A tryptophan sits in a loop of the target, a DUF192 domain-containing protein from Lentisphaerota, with arginines and a phenylalanine close by in the chain. The binder was an 80-residue miniprotein whose starting version could not be placed on the target with confidence. Every structure and outcome described here was computed, and none was measured.

Target sequence: MKKILCLVLLLCLAGFAGEGKKARPQYWPLQIGEIFFARLELALNDSERSRGLMHRRELAEDQGMIFVFPQERVLRFWMKNTPLPLDVIFVNRQGVVVAAVHMPPEPPQQPGESDLEYESRLPTYSSGAAAQIAQELRSGMVSQLGLQAGDKISLDIEQLLSLINEE

Starting binder: VIFPEDDDDEDFDYEEFLEFLEENAPENPEDLEKYLKKFLDETKKEYLKRFYLRLKAEYDDNSKDPRLELMLKVIIKLLN

This is the structural model for those sequences.
């Protein structure tokens, strides 16, 4: 007990950032309408946001991914290497939905097709207005939840943004 | 997944270049290719992919403009 307490105090005194550092959760729980998404994965850096749900073969109703951006801007998504059909919800810093769209899968990259040729035929999906958050969900969730632009989602956006500055 | 964004502070103004092309570029594919090759020689090659991505975003947002479609096809050819 005394040795453990001294170690904790030394860490606090030696490095204030270390004591105040928030542990990154595995999932972000989120209620939208009547559905509780218990297993939203987080995409908090460029690598995670670029990977997204690529190569996923299945997604349960309470699963998805929440993308958090350090600055509010028009967001643009695509279905590169993403065989699962998805819905995407774009949300601004005030928690308001700015766009909600269905993203069907595209034919996979074909033998002999260059990366550029493949990428060139992929549709892109714009938020159309500034957004800070995007949520990729199982296809059909936008319709099932009746989501449309102007709806408000209860998000602790400041807590989400605090996670971006962690290593 | 997120589409790669153009987050540069480069001196190249894509909107000004698109307006210039709208006013000045040839309509037939062969002359357009020759015309665009001149601009490639004057533009750092590392920016060509960013230019392509910006044109693709514009094409997707602007009701599939046939002029943009042709430019995208020519640029893909030049990049390959």
């Amino acid at each position: 007990m005394k040795k453990i307490l001294c170690l904790v105090l030394l860490l606090c005194l030696a490095g204030f950032a270390g004591e105040g550092k928030k542990a990154r959760p595995q999932y972000w729980p989120l209620q939208i309408g009547e559905i509780f998404f218990a297993r939203l994965e987080l995409a908090l850096n460029d690598s995670e946001r670029s990977r997204g749900l690529m190569h996923r073969r299945e997604l349960a109703e309470d699963q998805g991914m929440i993308f958090v951006f350090p600055q509010e801007r028009v967001l643009r998504f695509w279905m590169k290497n993403t065989p699962l059909p998805l819905d995407v919800i774009f949300v601004n810093r005030q928690g308001v939905v700015v766009a909600a769209v269905h993203m069907p899968p595209e034919p996979p990259q074909q033998p002999g097709e260059s990366d550029l040729e493949y990428e060139s035929r992929l549709p892109t999906y714009s938020s159309g207005a500034a957004a800070q958050i995007a949520q990729e969900l199982r296809s059909g969730m936008v319709s099932q939840l009746g989501l449309q632009a102007g709806d408000k989602i209860s998000l602790d956006i400041e807590q989400l943004l605090s996670l971006i500055n962690e290593e | 997944v997120i589409f790669p964004e153009d987050d540069d502070d480069e001196d190249f103004d894509y909107e000004e270049f698109l307006e210039f092309l709208e006013e000045n570029a040839p309509e037939n594919p062969e002359d357009l290719e020759k015309y665009l090759k001149k601009f490639l020689d004057e533009t750092k090659k590392e920016y060509l992919k960013r230019f392509y991505l910006r044109l693709k975003a514009e094409y997707d947002d602007n009701s599939k403009d046939p002029r943009l479609e042709l430019m995208l096809k020519v640029i893909i050819k030049l990049l390959n």

## Round 1: Val1Gly

Val1Gly left predicted binding about level and was not kept. It did give a defined pose, with the binder's N-terminal glycine hydrogen-bonded backbone to backbone with target Trp78 and, through its main chain, to target Glu136.

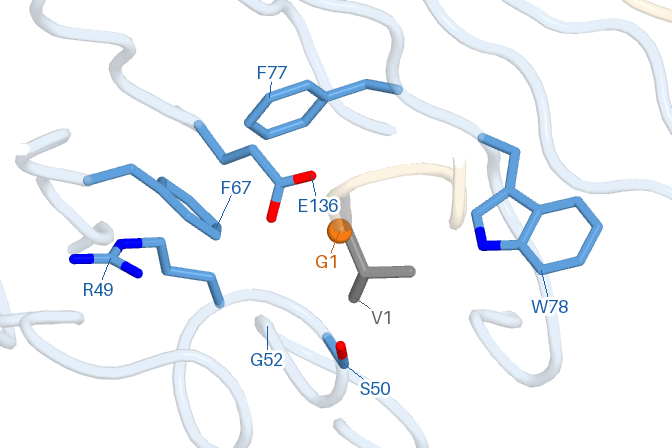
Val1Gly near target Phe77, Trp78 and Glu136, with the old side chain gray, the new one orange and target residues blue. In every panel, a dashed line is a polar contact in that particular model; the text counts only contacts that most of the models share.

## Round 2: Lys56Met

Lys56Met was predicted to bind worse than the starting design. It removed a positive charge from the binder's third helix, but neither version had a reliable pose, so no contact could account for the drop.

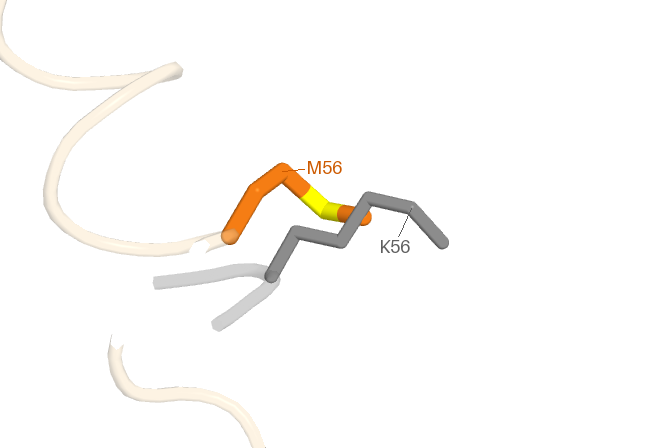
Lys56Met, with the old binder laid onto the new pose and no target residue near enough to draw.

## Round 3: Val1Gly + Tyr52Phe

Val1Gly + Tyr52Phe came out ahead in the prediction and became the incumbent. Gly1 again bonded to target Trp78 and Glu136, while Phe52, in the third helix, lay against target Leu116 and Ser120. Since the glycine alone had been neutral, the gain pointed to Phe52, at least in its company. A ring without a hydroxyl plausibly suited the greasy leucine better.

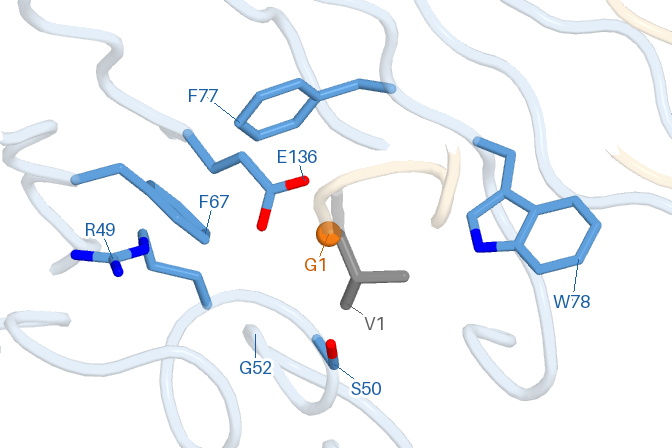
Val1Gly among target Arg49, Phe67, Phe77, Trp78 and Glu136.

## Round 4: Ile2Asn + Ile76Met

Ile2Asn + Ile76Met ranked lower, and the pose became uncertain. Binder Ile2 had made a backbone hydrogen bond with target Arg49 and nestled against that residue, Phe69, Leu75 and Phe77. Binder Ile76, in the fourth helix, had touched target Leu116. A polar amide among aromatic rings was the natural suspect, but the two mutations were not separated.

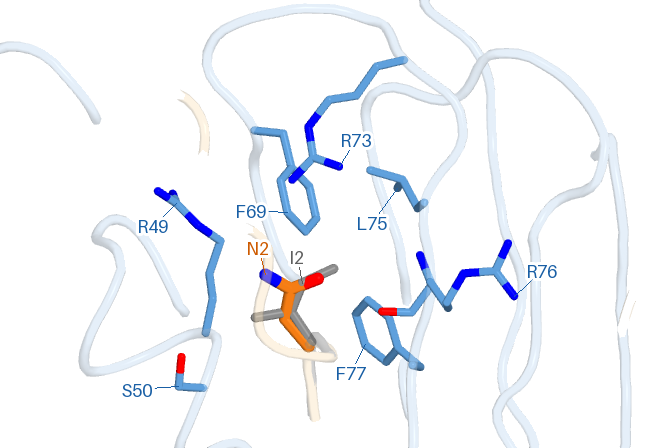
Ile2Asn near target Arg49, Phe69, Leu75 and Phe77.

## Round 5: Asp60Phe

With Asp60Phe, computed binding went down and no trustworthy pose remained. The binder's aspartate, in the third helix, had hydrogen-bonded to target Thr124, which a phenyl ring cannot do.

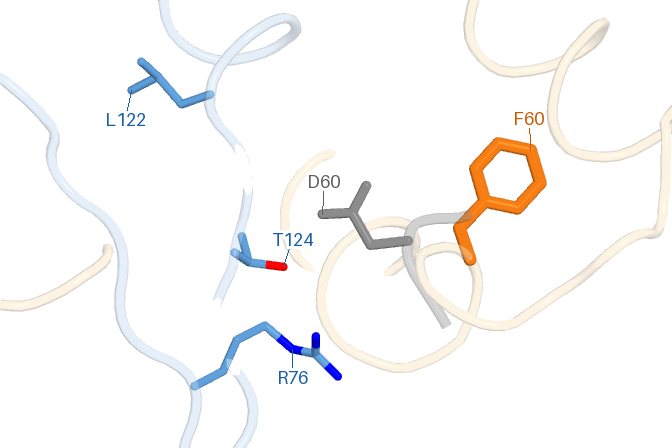
Asp60Phe, laid onto the earlier design's pose, near target Arg76, Leu122 and Thr124.

## Round 6: Ile2Leu

Ile2Leu ranked alongside the incumbent and did not replace it. Leucine kept the backbone bond to target Arg49 and the packing with Arg49, Phe69 and Phe77. It no longer reached target Leu75, and binder Ile76 slipped off target Leu116, at no evident cost.

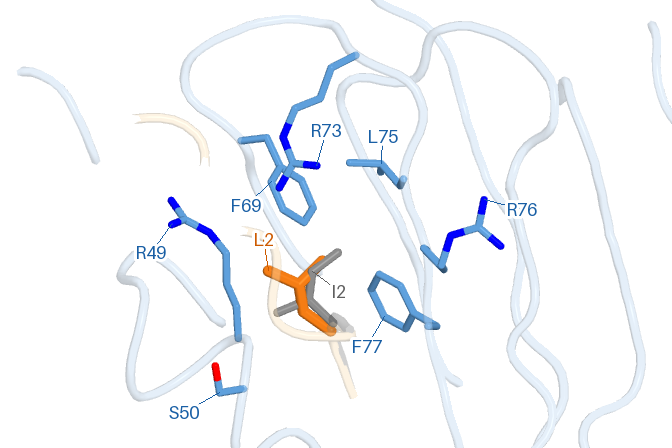
Ile2Leu beside target Arg49, Phe69, Leu75 and Phe77.

## Round 7: Phe3Tyr

Phe3Tyr made no real difference to the prediction and was set aside. Either ring, in the binder's N-terminal loop, lay against target Arg76, Phe77, Trp78 and Thr124, with the backbone bonded to that of Arg76. The added hydroxyl found no partner of its own.

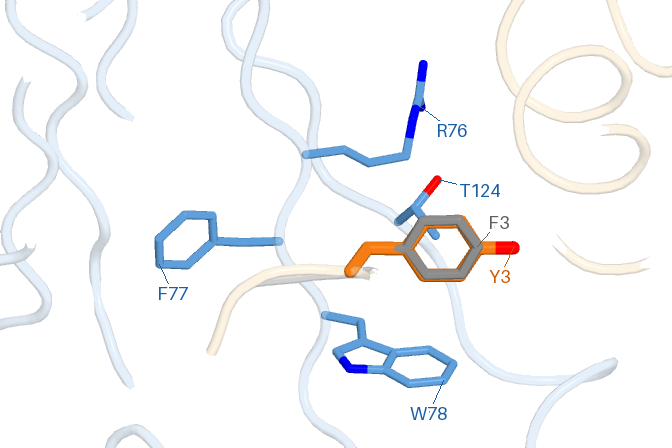
Phe3Tyr with target Arg76, Phe77, Trp78 and Thr124.

## Round 8: Ile2Val

Computed binding held steady with Ile2Val, and the incumbent stayed. The smaller side chain traded target Leu75 for Phe67 while keeping Arg49, Phe69, Phe77 and the backbone bond. This patch seemed to care more about aliphatic character than exact shape.

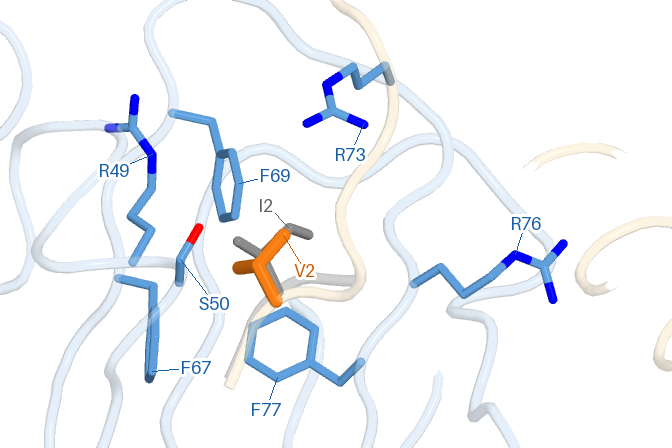
Ile2Val near target Arg49, Phe67, Phe69 and Phe77.

## Round 9: Lys56Arg

Lys56Arg was predicted to weaken binding, and the binder lost its defined placement. In the incumbent, Lys56 leaned on target Ser120 and hydrogen-bonded to the backbone of Ser120 and Leu122. Arginine kept the charge, so charge alone was apparently insufficient. With methionine also behind earlier, the likely requirement was lysine's compact ammonium group, which can sit between backbone carbonyls.

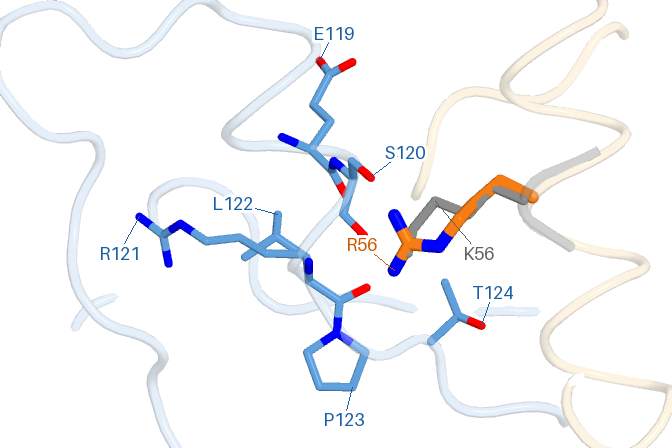
Lys56Arg, laid onto the earlier design's pose, beside target Glu119, Ser120 and Leu122.

## Round 10: Leu79Phe

Leu79Phe was a tie in the prediction and was not carried forward. Both side chains, at the end of the binder's fourth helix, rested on target Leu116, and the larger ring reached nothing new.

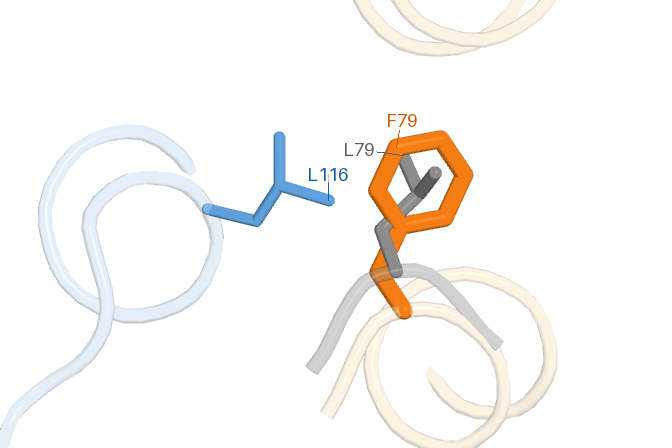
Leu79Phe next to target Leu116.

## Round 11: Glu69Arg

Glu69Arg was predicted to bind better and became the incumbent. Neither residue at this fourth-helix position held a lasting contact with the target, and binder Lys49 actually gave up its packing on target Leu116 and its salt bridge to Glu119. The contacts did not explain the gain, though reversing a charge on so acidic a binder may have helped indirectly.

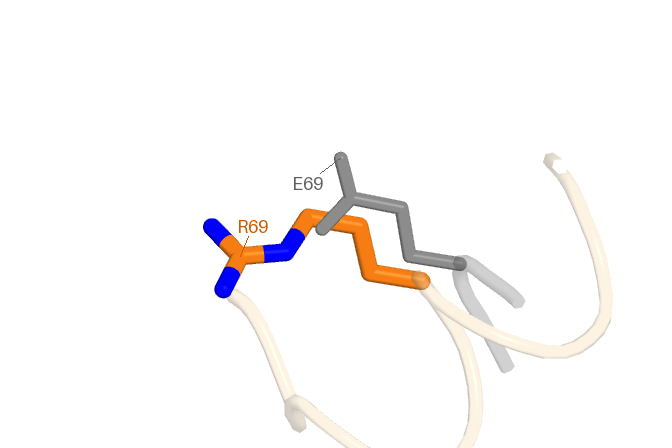
Glu69Arg, with no target residue close enough to draw.

## Round 12: Ile2Leu

Ile2Leu, now in the Arg69 background, again left computed binding essentially unchanged and was not adopted. As before, leucine let go of target Leu75 but preserved the backbone bond to Arg49 and the contacts with Arg49, Phe69 and Phe77.

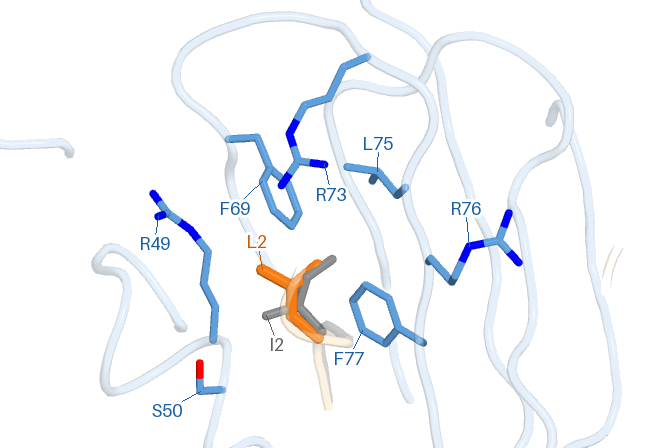
Ile2Leu among target Arg49, Phe69, Leu75 and Phe77.

## Round 13: Asp60Phe

On this incumbent, Asp60Phe came out far behind in the prediction. The hydrogen bond to target Thr124 vanished, and the ring found no stable partner. Binder Phe52 also left target Ser120, and binder Lys56 lost the backbone of target Leu122, suggesting that the third helix had shifted.

Binder Glu5 switched its salt bridge from target Arg76 to Arg73, and binder Lys49 and Leu53 picked up target Leu116 and Glu119, respectively. These new contacts evidently did not compensate.

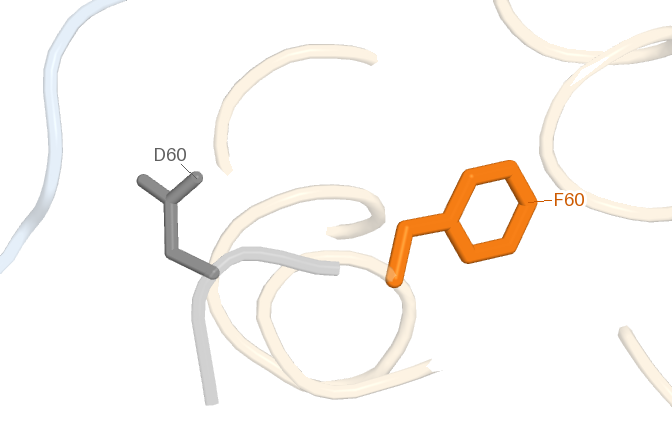
Asp60Phe, with the old binder laid onto the new pose and no target residue within drawing range.

## Round 14: Leu53Tyr

Leu53Tyr was predicted to strengthen binding and took over as incumbent. The leucine, in the third helix, had made no persistent contact, whereas tyrosine both packed against target Glu119 and hydrogen-bonded to it. A long ring tipped with a hydroxyl can cover a glutamate's stalk and meet its carboxylate, which probably explained the gain. Binder Glu5 also formed a salt bridge with target Arg73.

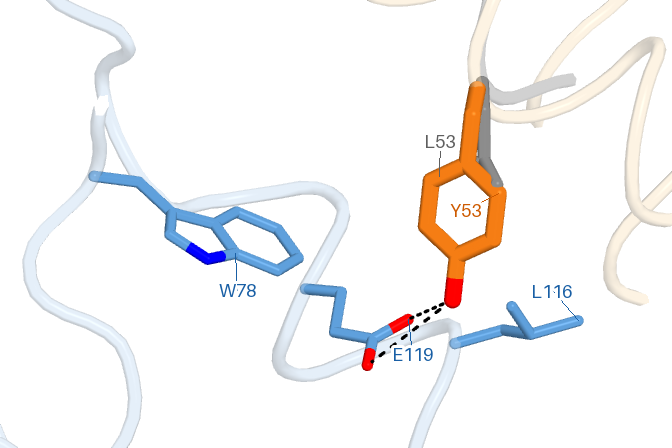
Leu53Tyr near target Trp78, Leu116 and Glu119.

## Round 15: Asp60Phe

With Tyr53 in place, Asp60Phe ranked far lower than the incumbent. This time the ring settled on target Pro123, and binder Lys56 exchanged its packing on target Glu119 for a bond to that residue's backbone. The hydrogen bond to target Thr124 was again missing, and hydrophobic contact appeared to be a poor substitute.

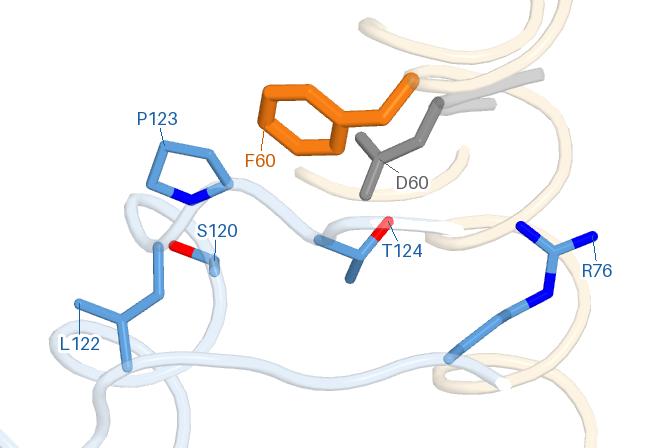
Asp60Phe near target Arg76, Leu122, Pro123 and Thr124.

## Round 16: Leu78Val

Computed binding went up with Leu78Val, which was carried into the new incumbent. Neither leucine nor valine at this position in the binder's fourth helix consistently touched the target, so the contacts offered no explanation. An effect on the binder's own packing was possible.

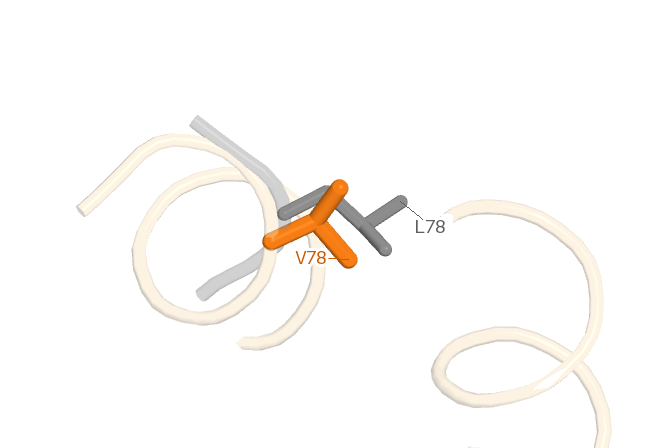
Leu78Val, with no target residue near enough to show.

## Round 17: Tyr53Pro

Tyr53Pro was predicted to bind far worse. Proline lost both the hydrogen bond and the packing with target Glu119, although binder Phe52 now touched that residue. In addition, binder Ile76 and Leu79 came off target Leu116, and binder Asn80 lost its hydrogen bond to target Ser114. Proline lacks the amide hydrogen a helix needs, so a distorted third helix may have displaced the fourth.

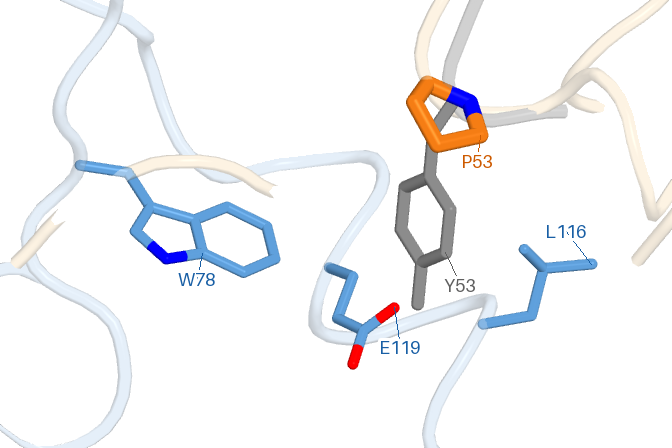
Tyr53Pro near target Trp78, Leu116 and Glu119.

## What the target wants

The best design was the incumbent from round 16, carrying Val1Gly + Tyr52Phe + Leu53Tyr + Glu69Arg + Leu78Val. It was predicted to bind far better than the start, with a confidently modelled interface.

Final binder: GIFPEDDDDEDFDYEEFLEFLEENAPENPEDLEKYLKKFLDETKKEYLKRFFYRLKAEYDDNSKDPRLRLMLKVIIKVLN

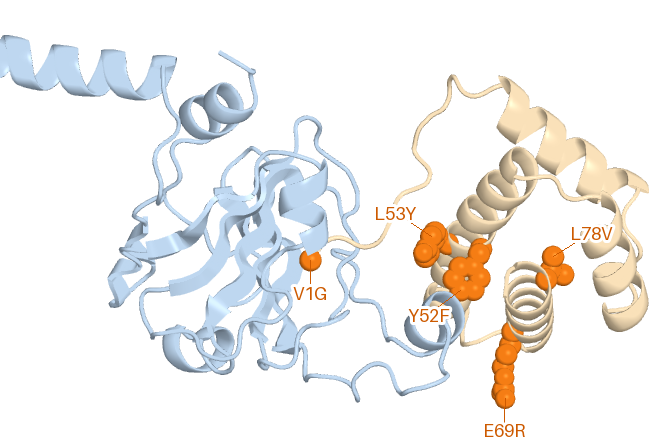
The final complex, with the target pale blue, the binder pale orange and side chains that differ from the start as orange spheres.

The predictions favored an N-terminal segment that bonded through its backbone to target Trp78, Arg49 and Arg76. Binder position 1 did this as glycine. Position 2 accepted isoleucine, leucine or valine against target Phe69 and Phe77, and position 3 accepted phenylalanine or tyrosine beside target Trp78.

On the helical side, they favored hydrophobic cover for target Leu116, supplied by binder Phe52, Ile76 and Leu79 or Phe79. Around it went specific polar groups: binder Tyr53 for target Glu119, Lys56 for the backbone of target Ser120 and Leu122, and Asp60 for target Thr124. Binder Glu5 and Asp61 paired with target Arg73 and Arg76, respectively, though neither was varied. Binder Arg69 and Val78 helped in the prediction without steady contact.

The changes to avoid in the binder were phenylalanine at 60, proline at 53, methionine or arginine at 56, and the combination of asparagine at 2 with methionine at 76.